# Fitting a minibinder to HupF

How can one small protein satisfy a surface where greasy leucines and methionines lie among charged side chains and exposed backbone? That is the problem posed by this site on the bacterial hydrogenase assembly protein HupF.

Target sequence: MCLSVPSKIIAIDDDDLSVTVESLGVQRKVSRHLYMEPLAIGDYVLIHIGFVMNKIDKADAELSLALYQEMIDKLEDGNEPCSI

Starting binder, 94 residues: SIAALRQHERHFVMTINFLLNNPVSSEKMRAALKNLIIGMQIIARVEGVDLEERIQRYLDIAEGRDFSKQELIDLKNLARELIRKAVEKVRAAQ

This is the structural model for those sequences.
């Protein structure tokens, strides 16, 4: 998962301080041990090495994901997209 | 890991090159640049690379106005410098 590609929180597990996120159709479970502010289902975050590092603005996240989808659609003849 | 850092570099460069070479709305460009620059800040902080103030100046731009083409080129170069220095930090700690 590329650090600057936003991930949406779709589940929160308070027992082990983890969240399940979805980005570009891929789901994974990551730790929120390093992020001390409240998180909710539907929040967008940036993930680094399996940890939530930042919460980002929802509008910015949605616009960024739209751009990344455009990039994926147009890179048929170019470089491969970031591996997620 | 070094491989993960190189993957982040490819993503930063690819995104900026896309913005340089394709028509993108102001709102999409600024949103993508904000998230990209926050990602650069995270790497600088985690790897102990002394670039946080220089990176912050670009975040300030993204929050206030559109980037010029030269500013995009400069940001791409800063991203490459960040990753080069981050790799050096990882190698020195091994």
């Amino acid at each position: 998962m590329c650090l600057s590609v936003p991930s949406k929180i779709i589940a929160i597990d308070d027992d082990d301080l983890s969240v399940t996120v979805e980005s570009l159709g891929v789901q994974r479970k990551v730790s929120r041990h390093l992020y001390m502010e409240p998180l909710a289902i539907g929040d967008y975050v940036l993930i680094h090495i399996g940890f939530v590092m930042n919460k980002i603005d929802k509008a910015d996240a949605e616009l960024s994901l739209a751009l990344y989808q455009e990039m994926i659609d147009k890179l048929e003849d170019g470089n491969e997209p970031c591996s997620i | 890991s070094i491989a993960a850092l190189r993957q982040h570099e490819r993503h930063f460069v690819m995104t900026i090159n896309f913005l340089l070479n394709n028509p993108v709305s102001s709102e999409k460009m600024r949103a993508a640049l904000k998230n990209l620059i926050i990602g650069m800040q995270i790497i600088a902080r985690v790897e102990g690379v002394d670039l946080e103030e220089r990176i912050q100046r670009y975040l300030d731009i993204a929050e206030g106005r559109d980037f010029s083409k030269q500013e995009l080129i400069d940001l791409k170069n800063l991203a490459r410098e960040l990753i080069r220095k981050a790799v050096e930090k990882v190698r020195a700690a091994q």

All structures and binding changes here come from a computational model judging predicted interfaces, with nothing measured. Each round edits the baseline, the best binder so far.

## The target's helix and its surroundings

What happens with His8→Ile in binder helix 1 and Ala32→Tyr in helix 2?

Result: Predicted binding is about the same, so the baseline stays. Tyr32 trades a backbone hydrogen bond to target Ser64 for packing against target Ser64, Leu67 and Tyr68, while position 8 loses target Cys2 and Leu3. Gain and loss may cancel.

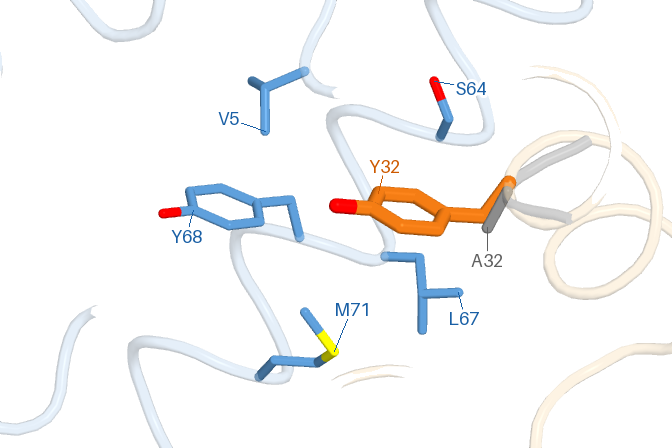
Ala32→Tyr, old side chain gray and new orange, with target Ser64, Leu67 and Tyr68 in blue. In every panel, a dashed line is a polar contact in that particular model; a bond that most other predictions lack is treated as absent in the text.

What about Gln7→Ala in helix 1 with Lys28→Val in helix 2?

Result: The pair ties in silico and is dropped. Ala7 only grazes target Cys82, where glutamine packed. Val28 exchanges target Leu63 and a salt bridge to Glu70 for nonpolar contact with Leu67, suggesting that the bridge is replaceable.

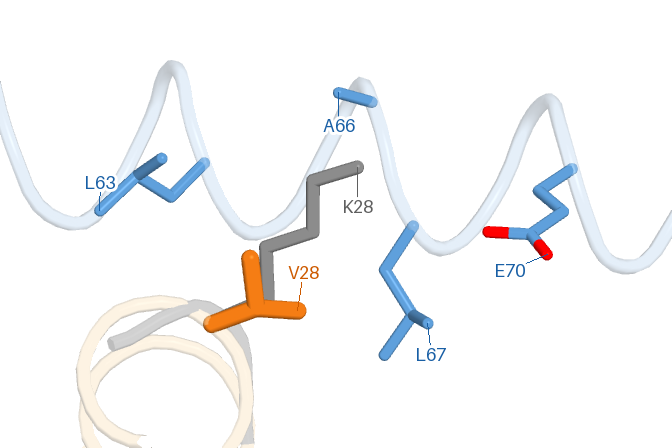
Lys28→Val beside target Leu63, Leu67 and Glu70.

How do Phe18→Trp in helix 1 and Ile43→Leu in helix 2 fare?

Result: They are expected to enhance affinity, and both enter the baseline. The larger ring keeps target Met71 and Lys74 but leaves Leu67 and Glu70, and position 43 loosens against target Leu3. Meanwhile, target Tyr68 gains a hydrogen bond from binder His11 and packing from binder Thr15. The benefit may be indirect, and neither edit can claim it alone.

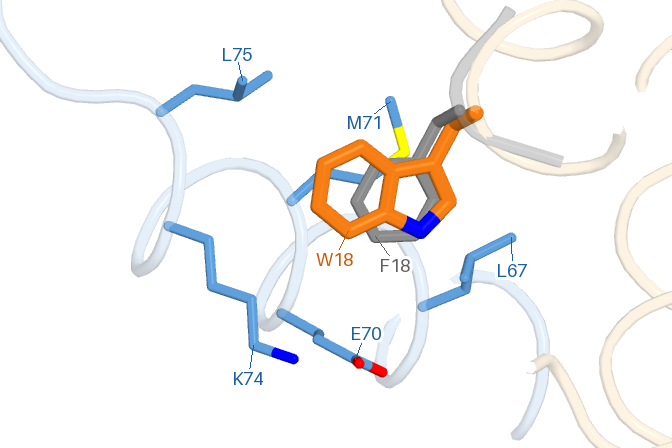
Phe18→Trp among target Leu67, Glu70, Met71 and Lys74.

What follows from Leu19→Ser in helix 1 and Lys34→Tyr in helix 2?

Result: Expected affinity hardly moves, and neither is kept. Serine gives up a marginal contact with target Leu67, and uncharged tyrosine loses the salt bridge to target Asp60. New packing elsewhere, including binder Met29 against target Leu67, may compensate.

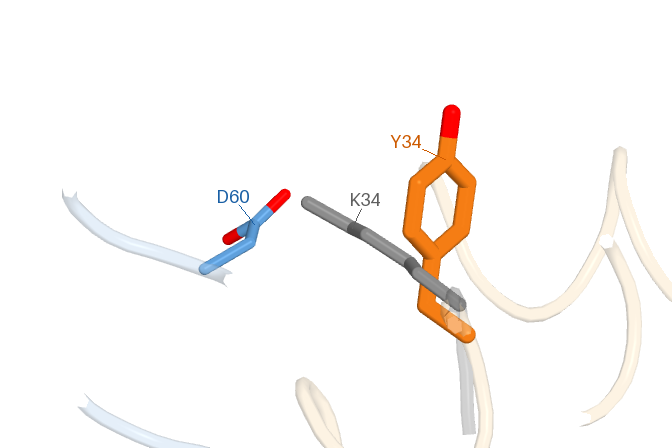
Lys34→Tyr beside target Asp60.

## Around target Ser64 and the N-terminal loop

What does Leu36→Arg do in the middle of helix 2?

Result: It is predicted to bind far worse and is discarded. Leucine's backbone hydrogen-bonded to target Ser4; arginine rests against that serine and bonds to target Ser64. Binder His11 and Thr15 lose their bond and packing to target Tyr68, so a long, charged side chain may disturb the neighboring fit.

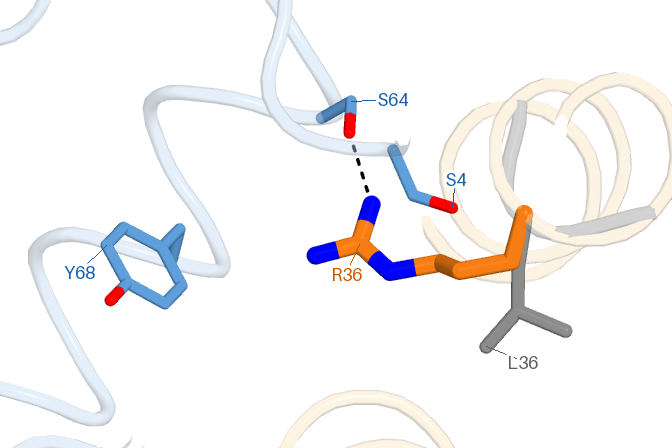
Leu36→Arg with target Ser4, Ser64 and Tyr68.

And Ala31→Glu, earlier in that helix?

Result: It is expected to hurt binding greatly, so alanine stays. Its methyl group nestles against target Asp60 and Leu63. The variant cannot be placed reliably, leaving its contacts unknown, though crowding and repulsion from target Asp60 are plausible.

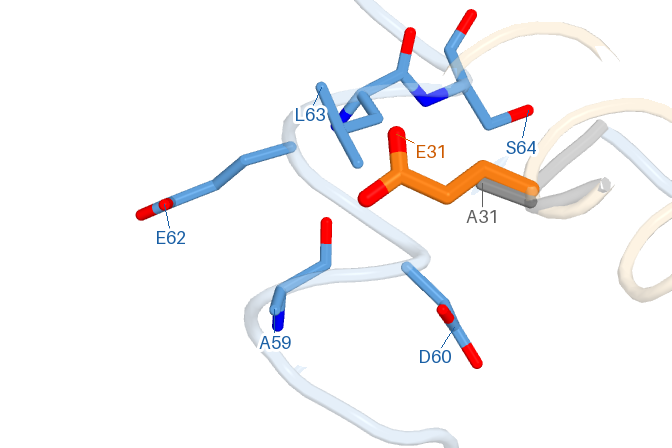
Ala31→Glu, laid onto the baseline's pose, near target Asp60, Glu62 and Leu63.

How does helix 1 respond to His8→Asn?

Result: This edit is predicted to boost binding and is carried forward. Histidine lay against target Leu3, whereas asparagine hydrogen-bonds to its backbone. Binder His11 also gains contacts with target Ser4 and Val5. A small amide seems to suit this loop, offering a bond that the earlier isoleucine side chain could not.

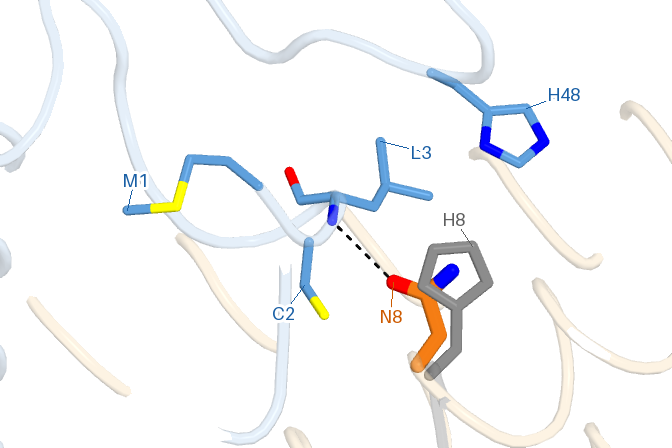
His8→Asn beside target Met1, Cys2, Leu3 and His48.

What if helix 2 takes both Ala32→Gln and Leu36→Tyr?

Result: The variant underperforms in silico and is set aside. Gln32 bonds to target Tyr68 as well as Ser64, and position 36 goes from brushing target Ser4 to a backbone bond. Yet helix 1 loses packing against target Val5, Met71 and Tyr68. Added bulk on one helix may displace the other, though neither edit is isolated.

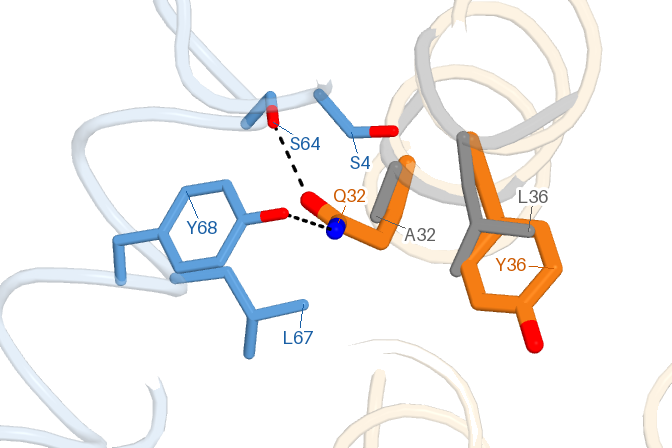
Ala32→Gln and Leu36→Tyr with target Ser4, Ser64, Leu67 and Tyr68.

## Beside the target's strands

What comes of Arg45→Lys, late in helix 2?

Result: Modelled binding is essentially unchanged, and arginine remains. Both side chains are positive, and neither holds a lasting contact with the target.

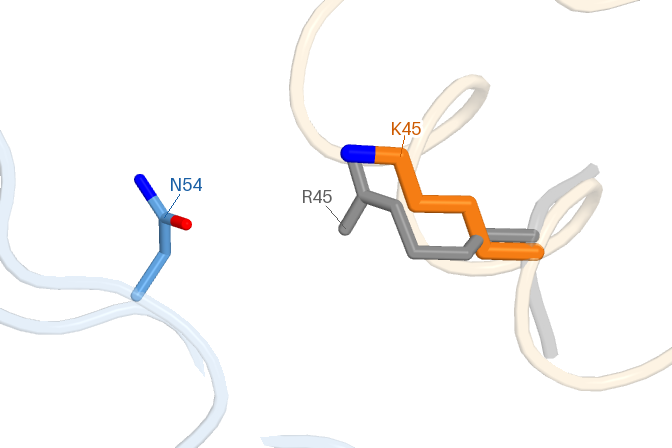
Arg45→Lys near target Asn54.

How about Asn35→Trp, midway along helix 2?

Result: It is expected to reduce affinity and is not adopted. Asparagine hydrogen-bonds to target Ser64 and the backbone of Asp60. Tryptophan covers target Leu46, Ile56 and Asp60 and bonds to the last, but binder positions 35 and 32 both lose their bonds to target Ser64. More surface apparently cannot replace this polar network.

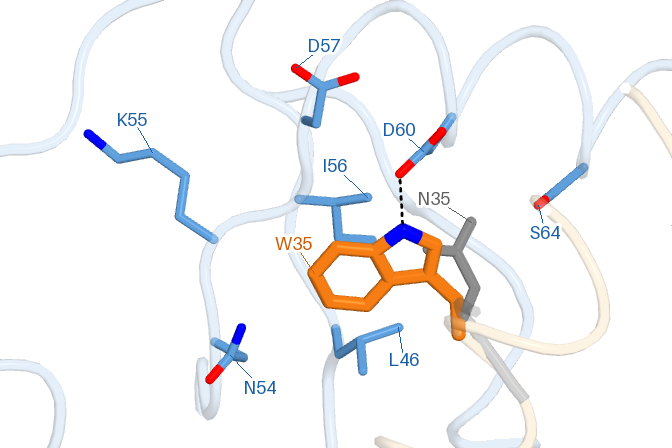
Asn35→Trp among target Leu46, Ile56, Asp60 and Ser64.

## The Leu67 to Lys74 face and the interface edges

What does Trp18→Tyr do in helix 1?

Result: The two perform alike in silico, so tryptophan stays. Tyrosine retains target Met71 and Lys74, adds Leu67 and Glu70, and hydrogen-bonds to both charged residues. Those bonds may merely replace bonds to water.

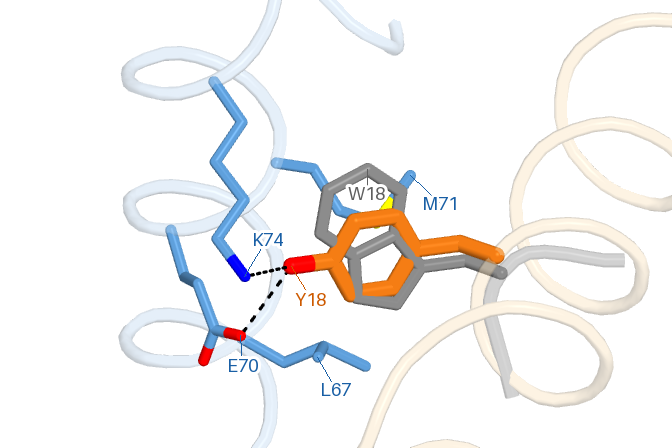
Trp18→Tyr with target Leu67, Glu70, Met71 and Lys74.

Where do Ala32→Val and Glu47→Tyr, both in helix 2, lead?

Result: The design is predicted to bind better and becomes the baseline. Val32 keeps the backbone bond to target Ser64 and adds packing against target Ser64, Leu67 and Tyr68. Tyr47 packs against and hydrogen-bonds to target His48, where glutamate had no stable partner. These gains apparently outweigh two hydrogen bonds lost by binder His11, but the credit cannot be divided.

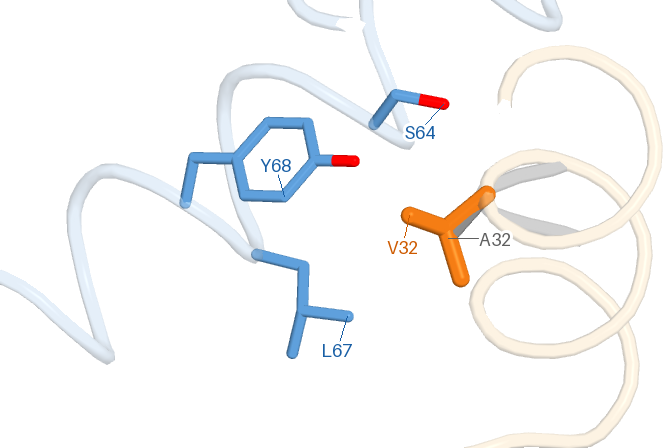
Ala32→Val beside target Ser64, Leu67 and Tyr68.

What happens with Trp18→Phe in helix 1 and Gly64→Ser in binder helix 3?

Result: Predicted affinity holds level, and the baseline stands. Phenylalanine adds target Leu67 and Glu70 to the ring's contacts, while binder position 64 stays out of contact. This hints that tryptophan was not essential to the earlier paired gain.

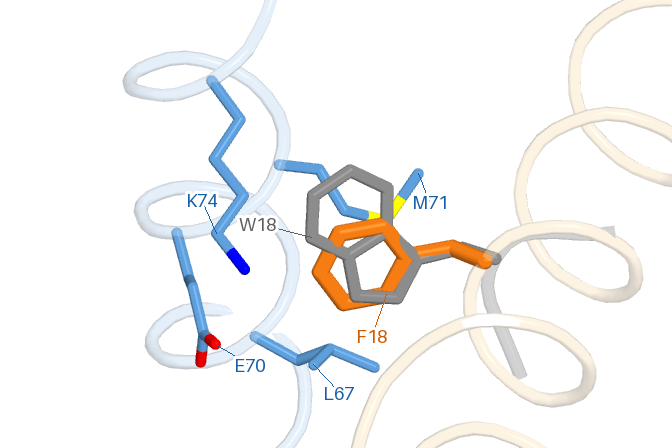
Trp18→Phe among target Leu67, Glu70, Met71 and Lys74.

How does Trp18→Tyr fare alongside Lys28→Arg in helix 2?

Result: The pair is expected neither to help nor to hurt, and is dropped. Tyrosine again bonds to target Glu70 and Lys74, while position 28 shifts from target Leu63 to Leu67 and forms a salt bridge with Glu70. Pairing with these charges again seems to earn little.

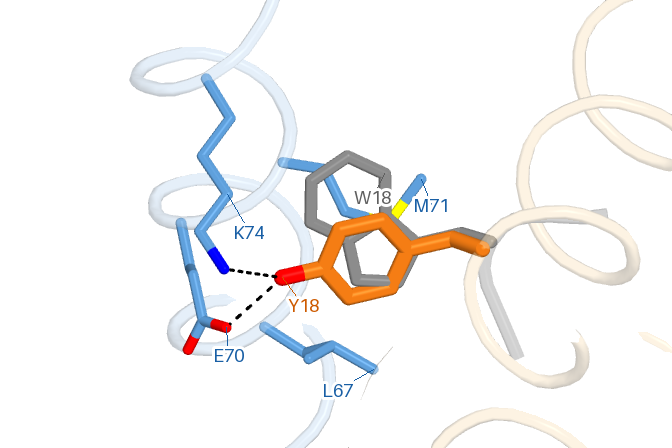
Trp18→Tyr facing target Leu67, Glu70, Met71 and Lys74.

What about Met14→Leu in helix 1 with Lys34→Asn in helix 2?

Result: Computed binding is similar, so neither is retained. Leucine keeps target Met71 and Pro81 but loses Glu80, and asparagine forfeits the salt bridge to target Asp60. A restored bond from binder His11 to target Tyr68 may offset this.

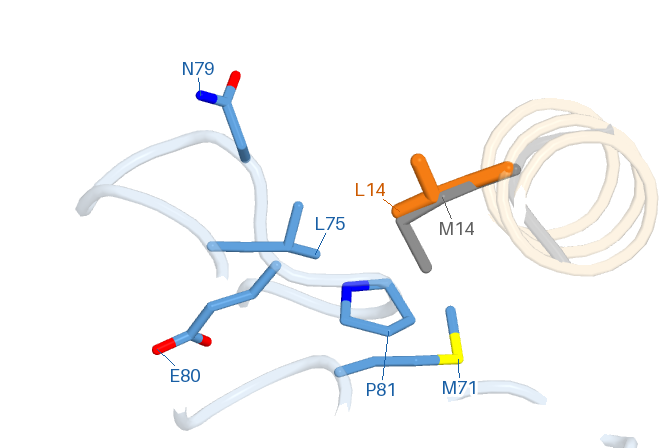
Met14→Leu near target Met71, Glu80 and Pro81.

What does an aromatic ring do in helix 2, with Arg45→Tyr?

Result: The round is a draw in silico, leaving the baseline in place. Neither residue steadily engages the target. Binder Arg10 loses target Pro81, and binder Asn35 its bond to target Asp60, without evident cost.

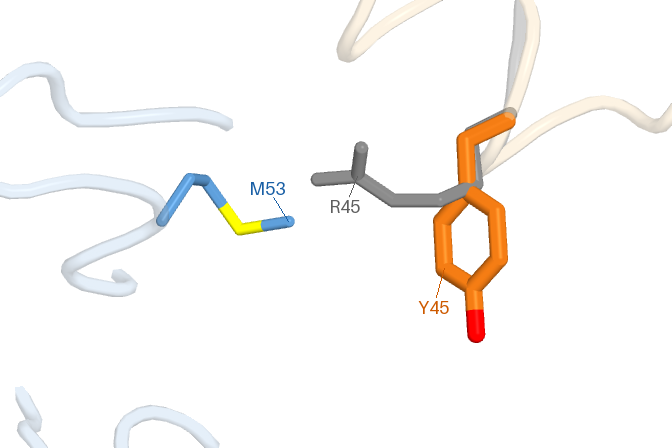
Arg45→Tyr near target Met53.

## The whole interface

The best design carries His8→Asn, Phe18→Trp, Ala32→Val, Ile43→Leu and Glu47→Tyr. It is predicted to bind far better than the start, with a confidently modelled interface.

Final sequence: SIAALRQNERHFVMTINWLLNNPVSSEKMRAVLKNLIIGMQILARVYGVDLEERIQRYLDIAEGRDFSKQELIDLKNLARELIRKAVEKVRAAQ

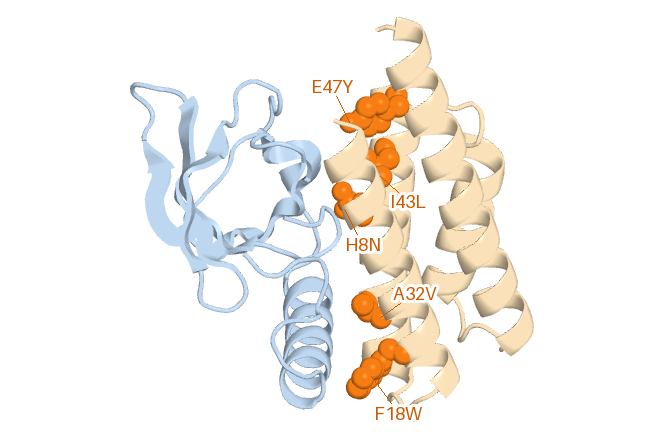
The final complex, target pale blue and binder pale orange, with side chains that differ from the start as orange spheres.

So what does HupF want? On binder helix 1, the predictions favor a small amide at 8 for the backbone of target Leu3, with binder His11 and Thr15 seated against target Tyr68. At 18, all three aromatics tried cover target Met71 and Lys74 and perform similarly.

On helix 2, they favor tiny Ala31, hydrogen-bonding Asn35 and aliphatic Leu36, while Ile42 supplies nonpolar contact with the target's strands. Compact Val32 is supported only as part of a pair, as are Leu43 and Tyr47 beside target His48. Binder positions 28, 34 and 45 appear tolerant.

The predictions argue against glutamate at 31, tryptophan at 35, arginine at 36, and Gln32 combined with Tyr36. Near target Ser64, they favor a close fit that preserves neighboring contacts over added charge or large side chains.